# A nanobody against a predicted metal-binding protein

The target is a predicted metal-binding protein, possibly a single domain of it: MGMKIGILHCLEATKVCAGCGCLDAFNLKKGSFTEYAKDDVLAAYFTCNGCKKQNCASPKEDKGMIEKVKRLQSEGIDVVHVGVCCENADGGFCERIEEIVEMIELKGIQIKNRTHV

The starting nanobody, numbered sequentially like the target: QVQLVESGGGLVQAGGSLRLSCAASGAIDSLRYMTWFRQAPGKEREFVAAVNLNYGSTTYLPSVKGRFTISRDNAKNTVYLQMSSLKPEDTAVYYCGGILKGSISILDEVAYWGQGTQVTVSS

All complexes here are computer models, and all binding outcomes are predictions rather than measurements.

## The acidic helix and the CDR3 contacts

The first mutant is Ser57Arg + Asp108Thr. In the binder, CDR2's Ser57 grazes target Glu102, and CDR3's Asp108 lies near the like-charged target Glu105. Predicted affinity rises, and this mutant becomes the incumbent, the design to beat. Arg57 forms salt bridges with Glu95, Glu98 and Glu102 on a target helix, while Thr108 is neutral. Added attraction and relieved repulsion probably both help, although hydrogen bonds from binder Tyr33 and Leu107 are lost.

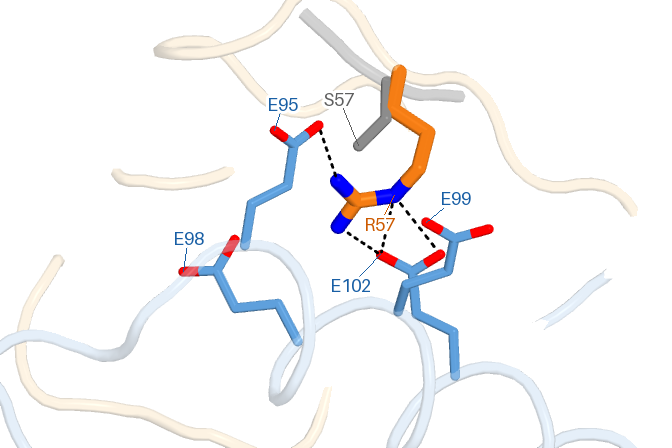
Ser57Arg beside target Glu95, Glu98, Glu99 and Glu102, with the old side chain gray, the new one orange and target residues blue. Dashes in these pictures mark polar contacts in a single prediction; a bond that most other predictions lack is treated as absent in the text.

Gly102Ser + Ile106Gly alters CDR3, where Gly102 skims target Gly91, Phe93 and Asn113, and Ile106 rests against target Glu102 while its backbone hydrogen-bonds to Glu105. Predicted affinity falls sharply, and no reliable complex emerges. Serine may crowd the loop, or the new glycine may loosen it.

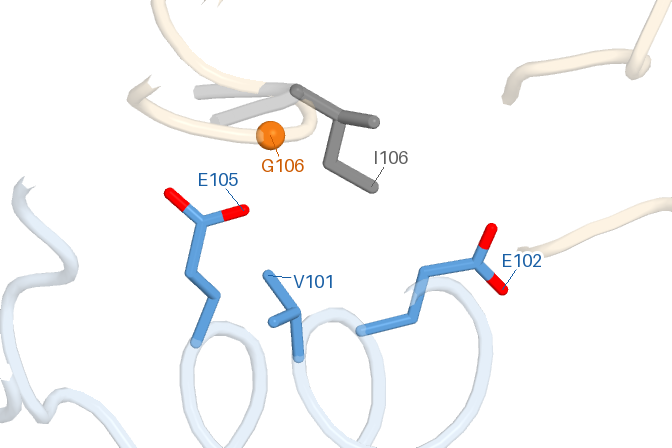
Ile106Gly overlaid on the incumbent's pose, near target Val101, Glu102 and Glu105.

Ile104Thr + Ile106Leu changes Ile106 again, along with binder Ile104, which nestles against target Phe93, Val101, Ile111 and Asn113. The mutant is predicted to bind far worse, and its placement is uncertain. Polar threonine probably suits this largely hydrophobic patch poorly, though leucine's different branching could also matter.

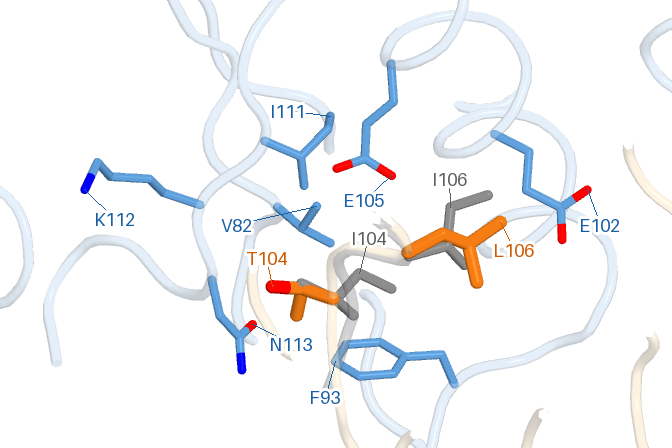
Ile104Thr + Ile106Leu overlaid on the incumbent's pose, among target Phe93, Glu102, Glu105 and Ile111.

Arg57Tyr + Leu107Arg replaces the binder's salt-bridging arginine and a leucine that leans on target Glu105. It underperforms badly in silico, with no dependable binding mode. An arginine at 107 apparently cannot substitute for the one at 57.

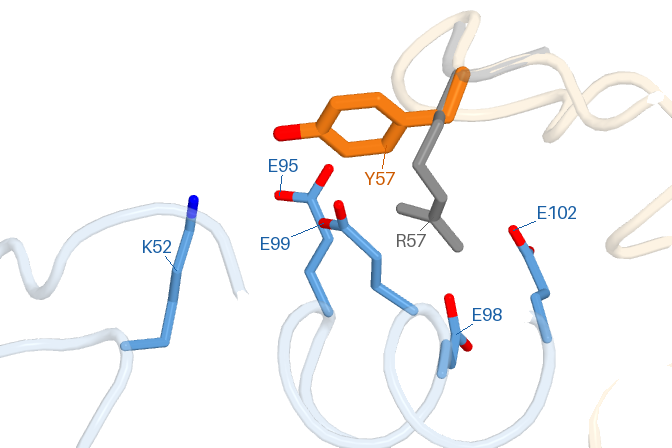
Arg57Tyr overlaid on the incumbent's pose, facing target Glu95, Glu98, Glu99 and Glu102.

Ile104Pro + Leu107Ile changes the binder residues on the hydrophobic patch and beside target Glu105. Predicted affinity is lower. Pro104 keeps target Phe93, Ile111 and Asn113 but loses Val101. Ile107 touches target Glu105 and Leu106, and both its backbone and binder Thr108 hydrogen-bond to Glu105. These gains seem not to offset poorer coverage of the patch.

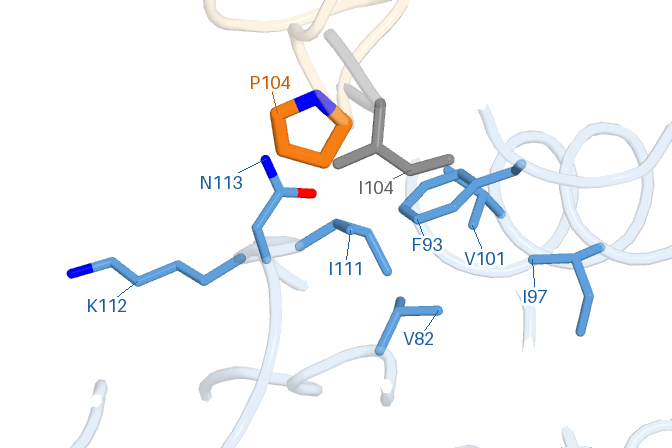
Ile104Pro amid target Phe93, Val101, Ile111 and Asn113.

Tyr55Arg + Ile104Pro pairs the same proline with a change at CDR2's Tyr55, which lies against target Glu95. The pair is predicted to weaken binding. Arg55 gains salt bridges to target Glu95 and Glu98 and a hydrogen bond to the Phe93 backbone, but Pro104 again misses Val101, making proline the likelier cause.

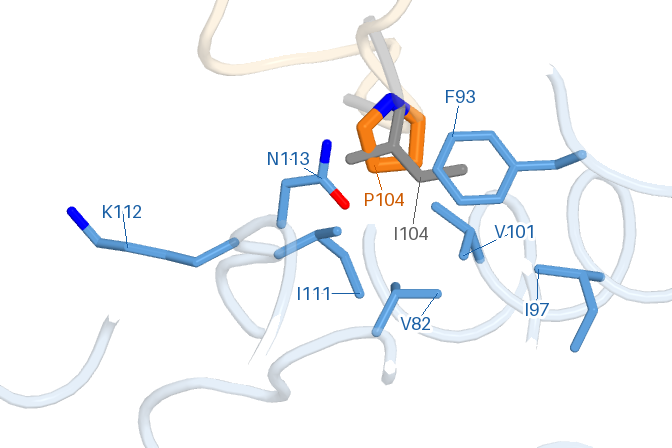
Ile104Pro with target Val82, Phe93, Ile97, Val101 and Ile111.

Asn52Arg + Arg57Gly relocates an arginine within CDR2, where Asn52 hydrogen-bonds to target Glu98 and Arg57 spans the helix's glutamates. Predicted affinity falls. Arg52 pairs with Glu98 and Glu102, but Gly57 makes no lasting contact. Net charge is unchanged, so placement or loop flexibility probably matters.

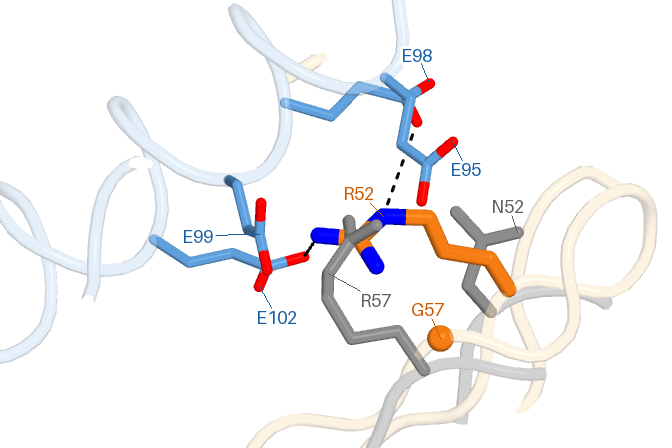
Asn52Arg + Arg57Gly opposite target Glu95, Glu98, Glu99 and Glu102.

Arg57Thr + Ser105Tyr replaces that arginine and CDR3's Ser105, which hydrogen-bonds to target Glu105. Predicted affinity is much lower, and the model finds no convincing arrangement. Threonine cannot form salt bridges, and tyrosine may be too large for serine's place.

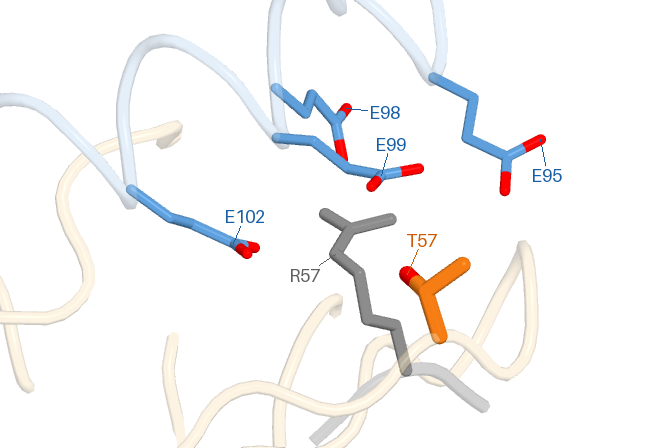
Arg57Thr beside target Glu95, Glu98, Glu99 and Glu102.

## The Asp90–Phe93 loop and its neighbors

Lys101His changes a CDR3 lysine that has no persistent target contact. It outperforms the incumbent in silico and replaces it. His101 lies against target Gly92 and hydrogen-bonds to the backbones of Asp90 and Gly92, while binder Arg32 gains a bond to the Phe93 backbone. The compact ring probably suits this exposed backbone better than a flexible lysine does.

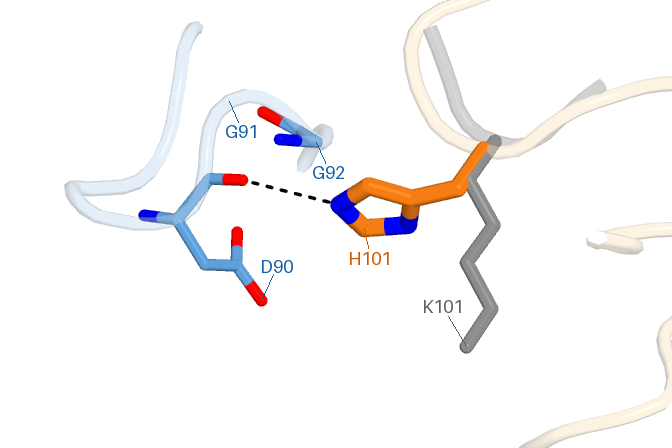
Lys101His at target Asp90, Gly91 and Gly92.

Ile104Pro + Ser105Thr alters adjacent binder residues: Ile104, now touching target Phe93, Glu98, Val101 and Asn113, and Ser105, the partner of target Glu105. The mutant is predicted to bind much worse and cannot be placed reliably. Threonine keeps a hydroxyl, but its branch next to proline may distort CDR3.

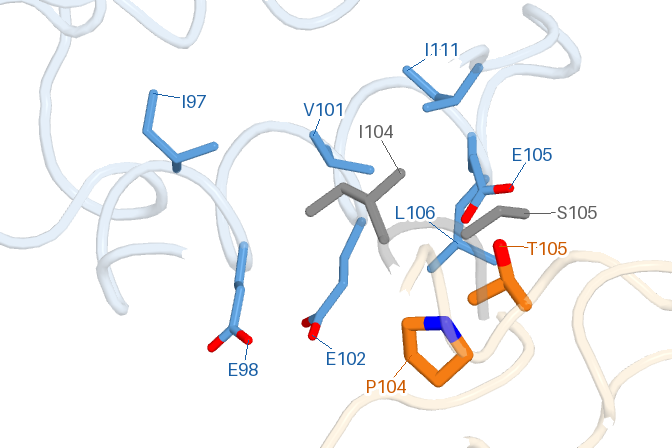
Ile104Pro + Ser105Thr overlaid on the incumbent's pose, near target Glu98, Val101 and Glu105.

Tyr33His + Arg57Asn changes CDR1's Tyr33, which hydrogen-bonds to target Glu102, together with the salt-bridging Arg57. Predicted affinity is lower. Both replacements only brush the helix, probably being too short and lacking arginine's charge. Binder Tyr55 gains contacts with target Cys94 and the Phe93 backbone, apparently too little to compensate.

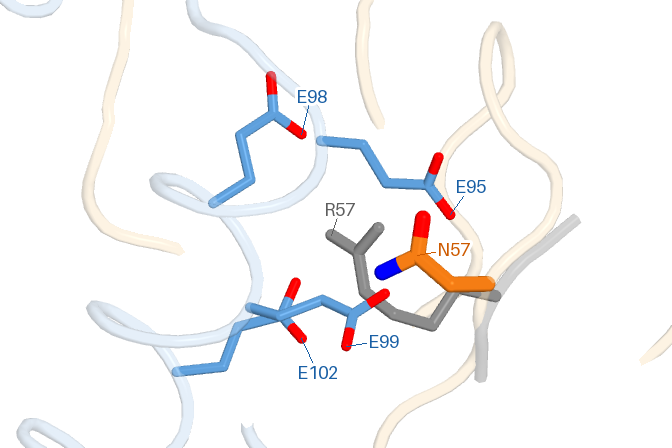
Arg57Asn facing target Glu95, Glu98, Glu99 and Glu102.

In Ser103Met + Leu107Asn, the binder gives up a serine that grazes target Phe93 and the leucine against target Glu105. Predicted affinity falls steeply, with no trustworthy complex. Added bulk or lost nonpolar contact could be responsible; the pair does not separate them.

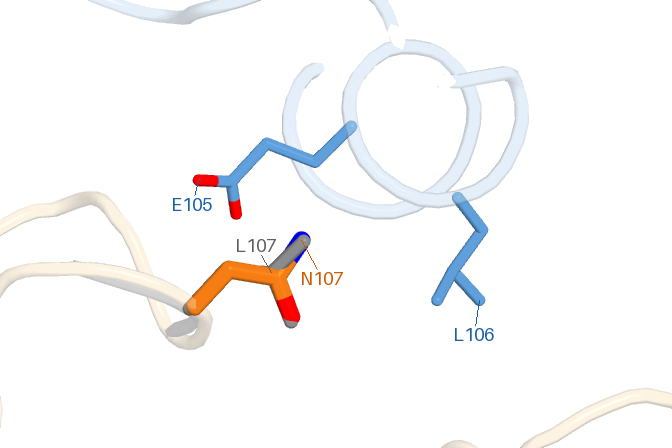
Leu107Asn overlaid on the incumbent's pose, beside target Glu105 and Leu106.

Tyr33Pro + Gly102Asp replaces the binder tyrosine bonded to target Glu102 and the glycine skirting the target loop. This is predicted to weaken binding greatly, leaving the geometry unresolved. Proline cannot supply the hydrogen bond, and aspartate brings bulk and negative charge toward an acidic surface.

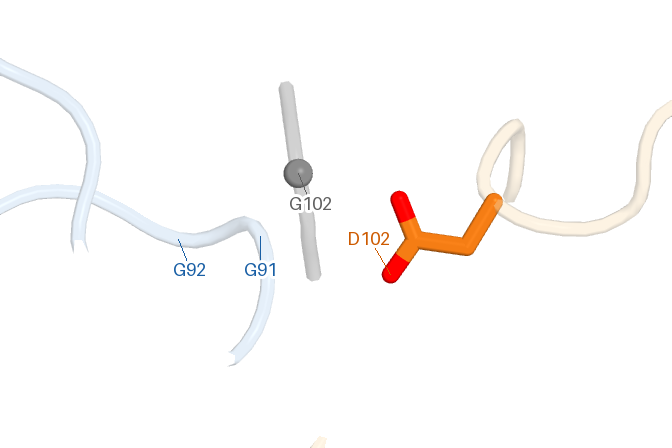
Gly102Asp overlaid on the incumbent's pose, near target Gly91 and Gly92.

Gly102Leu changes only that binder glycine, which lightly contacts target Gly91, Phe93 and Asn113. Predicted affinity is far lower, and no credible complex forms. Together with the serine and aspartate mutants, this suggests that the position lacks room for a side chain or needs glycine's backbone freedom.

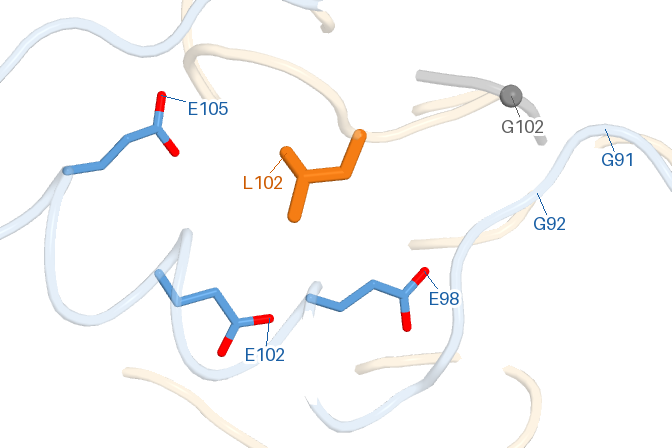
Gly102Leu overlaid on the incumbent's pose, with target Gly91, Gly92 and Glu98.

## The hydrophobic patch and the helix face

Ile104Tyr puts an aromatic ring where binder Ile104 meets target Phe93, Glu98, Val101 and Asn113. The mutant underperforms by a wide margin in silico. Tyr104 gives up Glu98 and reaches target Val82, Ile97 and Ile111, but the backbone hydrogen bonds from binder Arg32 to Phe93 and His101 to Asp90 disappear. The ring may shift the binder against the target loop, so broader contact need not mean better fit.

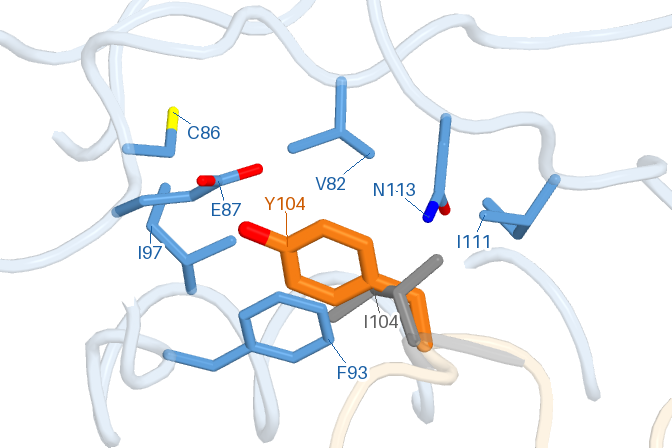
Ile104Tyr among target Val82, Phe93, Ile97, Ile111 and Asn113.

Arg57Lys + Leu107Ile makes conservative swaps at the binder's salt-bridging arginine and the leucine beside target Glu105. It is predicted to bind far worse. Ile107 retains its contact, and Lys57 still touches target Glu99, but it forms no salt bridges and approaches the like-charged target Lys60. Charge alone seems insufficient: arginine's broad guanidinium group is better at engaging several carboxylates.

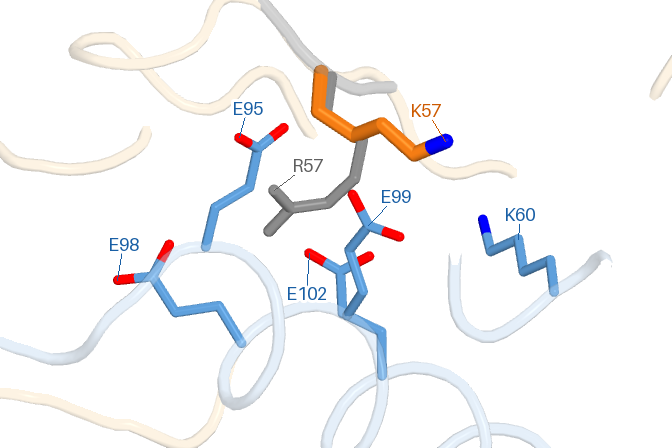
Arg57Lys near target Lys60, Glu95, Glu98, Glu99 and Glu102.

Tyr33Arg + Tyr55Ile replaces the binder tyrosines that hydrogen-bond to target Glu102 and rest on target Glu95. Predicted affinity is higher, and the mutant becomes the incumbent. Arg33 lies along Glu98 and forms a salt bridge with Glu102, while Ile55 keeps the Glu95 contact. Binder His101 gains a hydrogen bond to target Asp90, although Arg57 lets go of Glu95 and Glu98, and Arg32 of the Phe93 backbone. The new charge pair is a plausible cause, but neither mutation is tested alone.

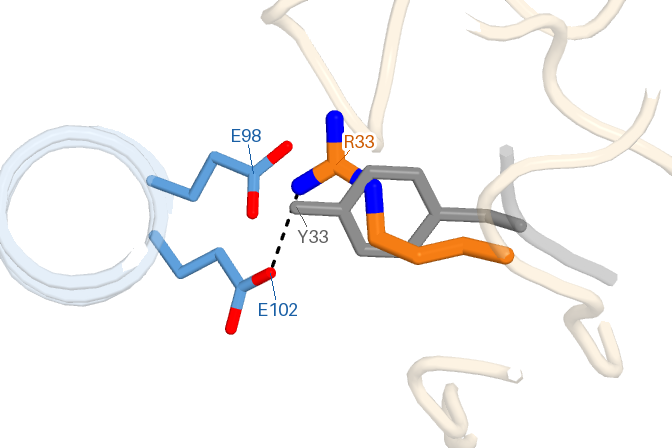
Tyr33Arg beside target Glu98 and Glu102.

## The whole interface

The best design carries Tyr33Arg + Tyr55Ile + Ser57Arg + Lys101His + Asp108Thr. It is predicted to bind far better than the starting nanobody, with a confidently modeled interface.

Its sequence is: QVQLVESGGGLVQAGGSLRLSCAASGAIDSLRRMTWFRQAPGKEREFVAAVNLNIGRTTYLPSVKGRFTISRDNAKNTVYLQMSSLKPEDTAVYYCGGILHGSISILTEVAYWGQGTQVTVSS

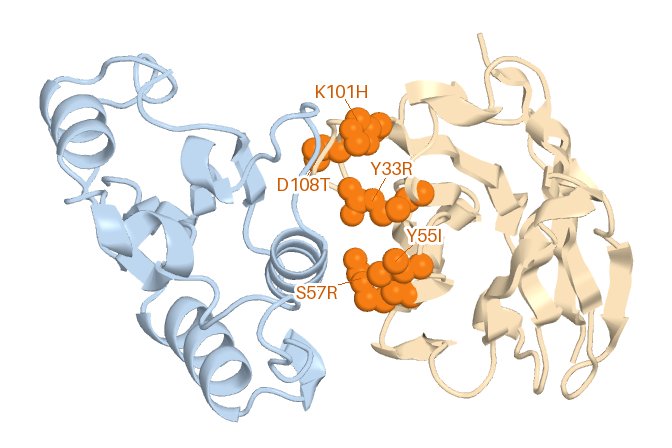
The final complex, with the target pale blue, the binder pale orange and side chains that differ from the start as orange spheres.

Against the target's acidic helix, the predictions favor well-placed arginines: binder Arg32 pairs with Glu98, Arg33 with Glu102, and Arg57 with Glu99 and Glu102. Binder Asn52 and Thr59 add hydrogen bonds, while Ile55 and framework Phe47 cover target Glu95 and Leu106.

In CDR3, they favor histidine at 101 against the target's Asp90–Gly92 backbone, glycine at 102, and isoleucine at 104 against target Phe93 and Val101. Target Glu105 is best met by binder Ser105, the Ile106 backbone and Leu107, with a neutral residue at 108.

They disfavor a side chain at binder position 102, tyrosine at 104 and, on the evidence of paired mutations, proline or threonine at 104 and replacing Arg57, even with lysine.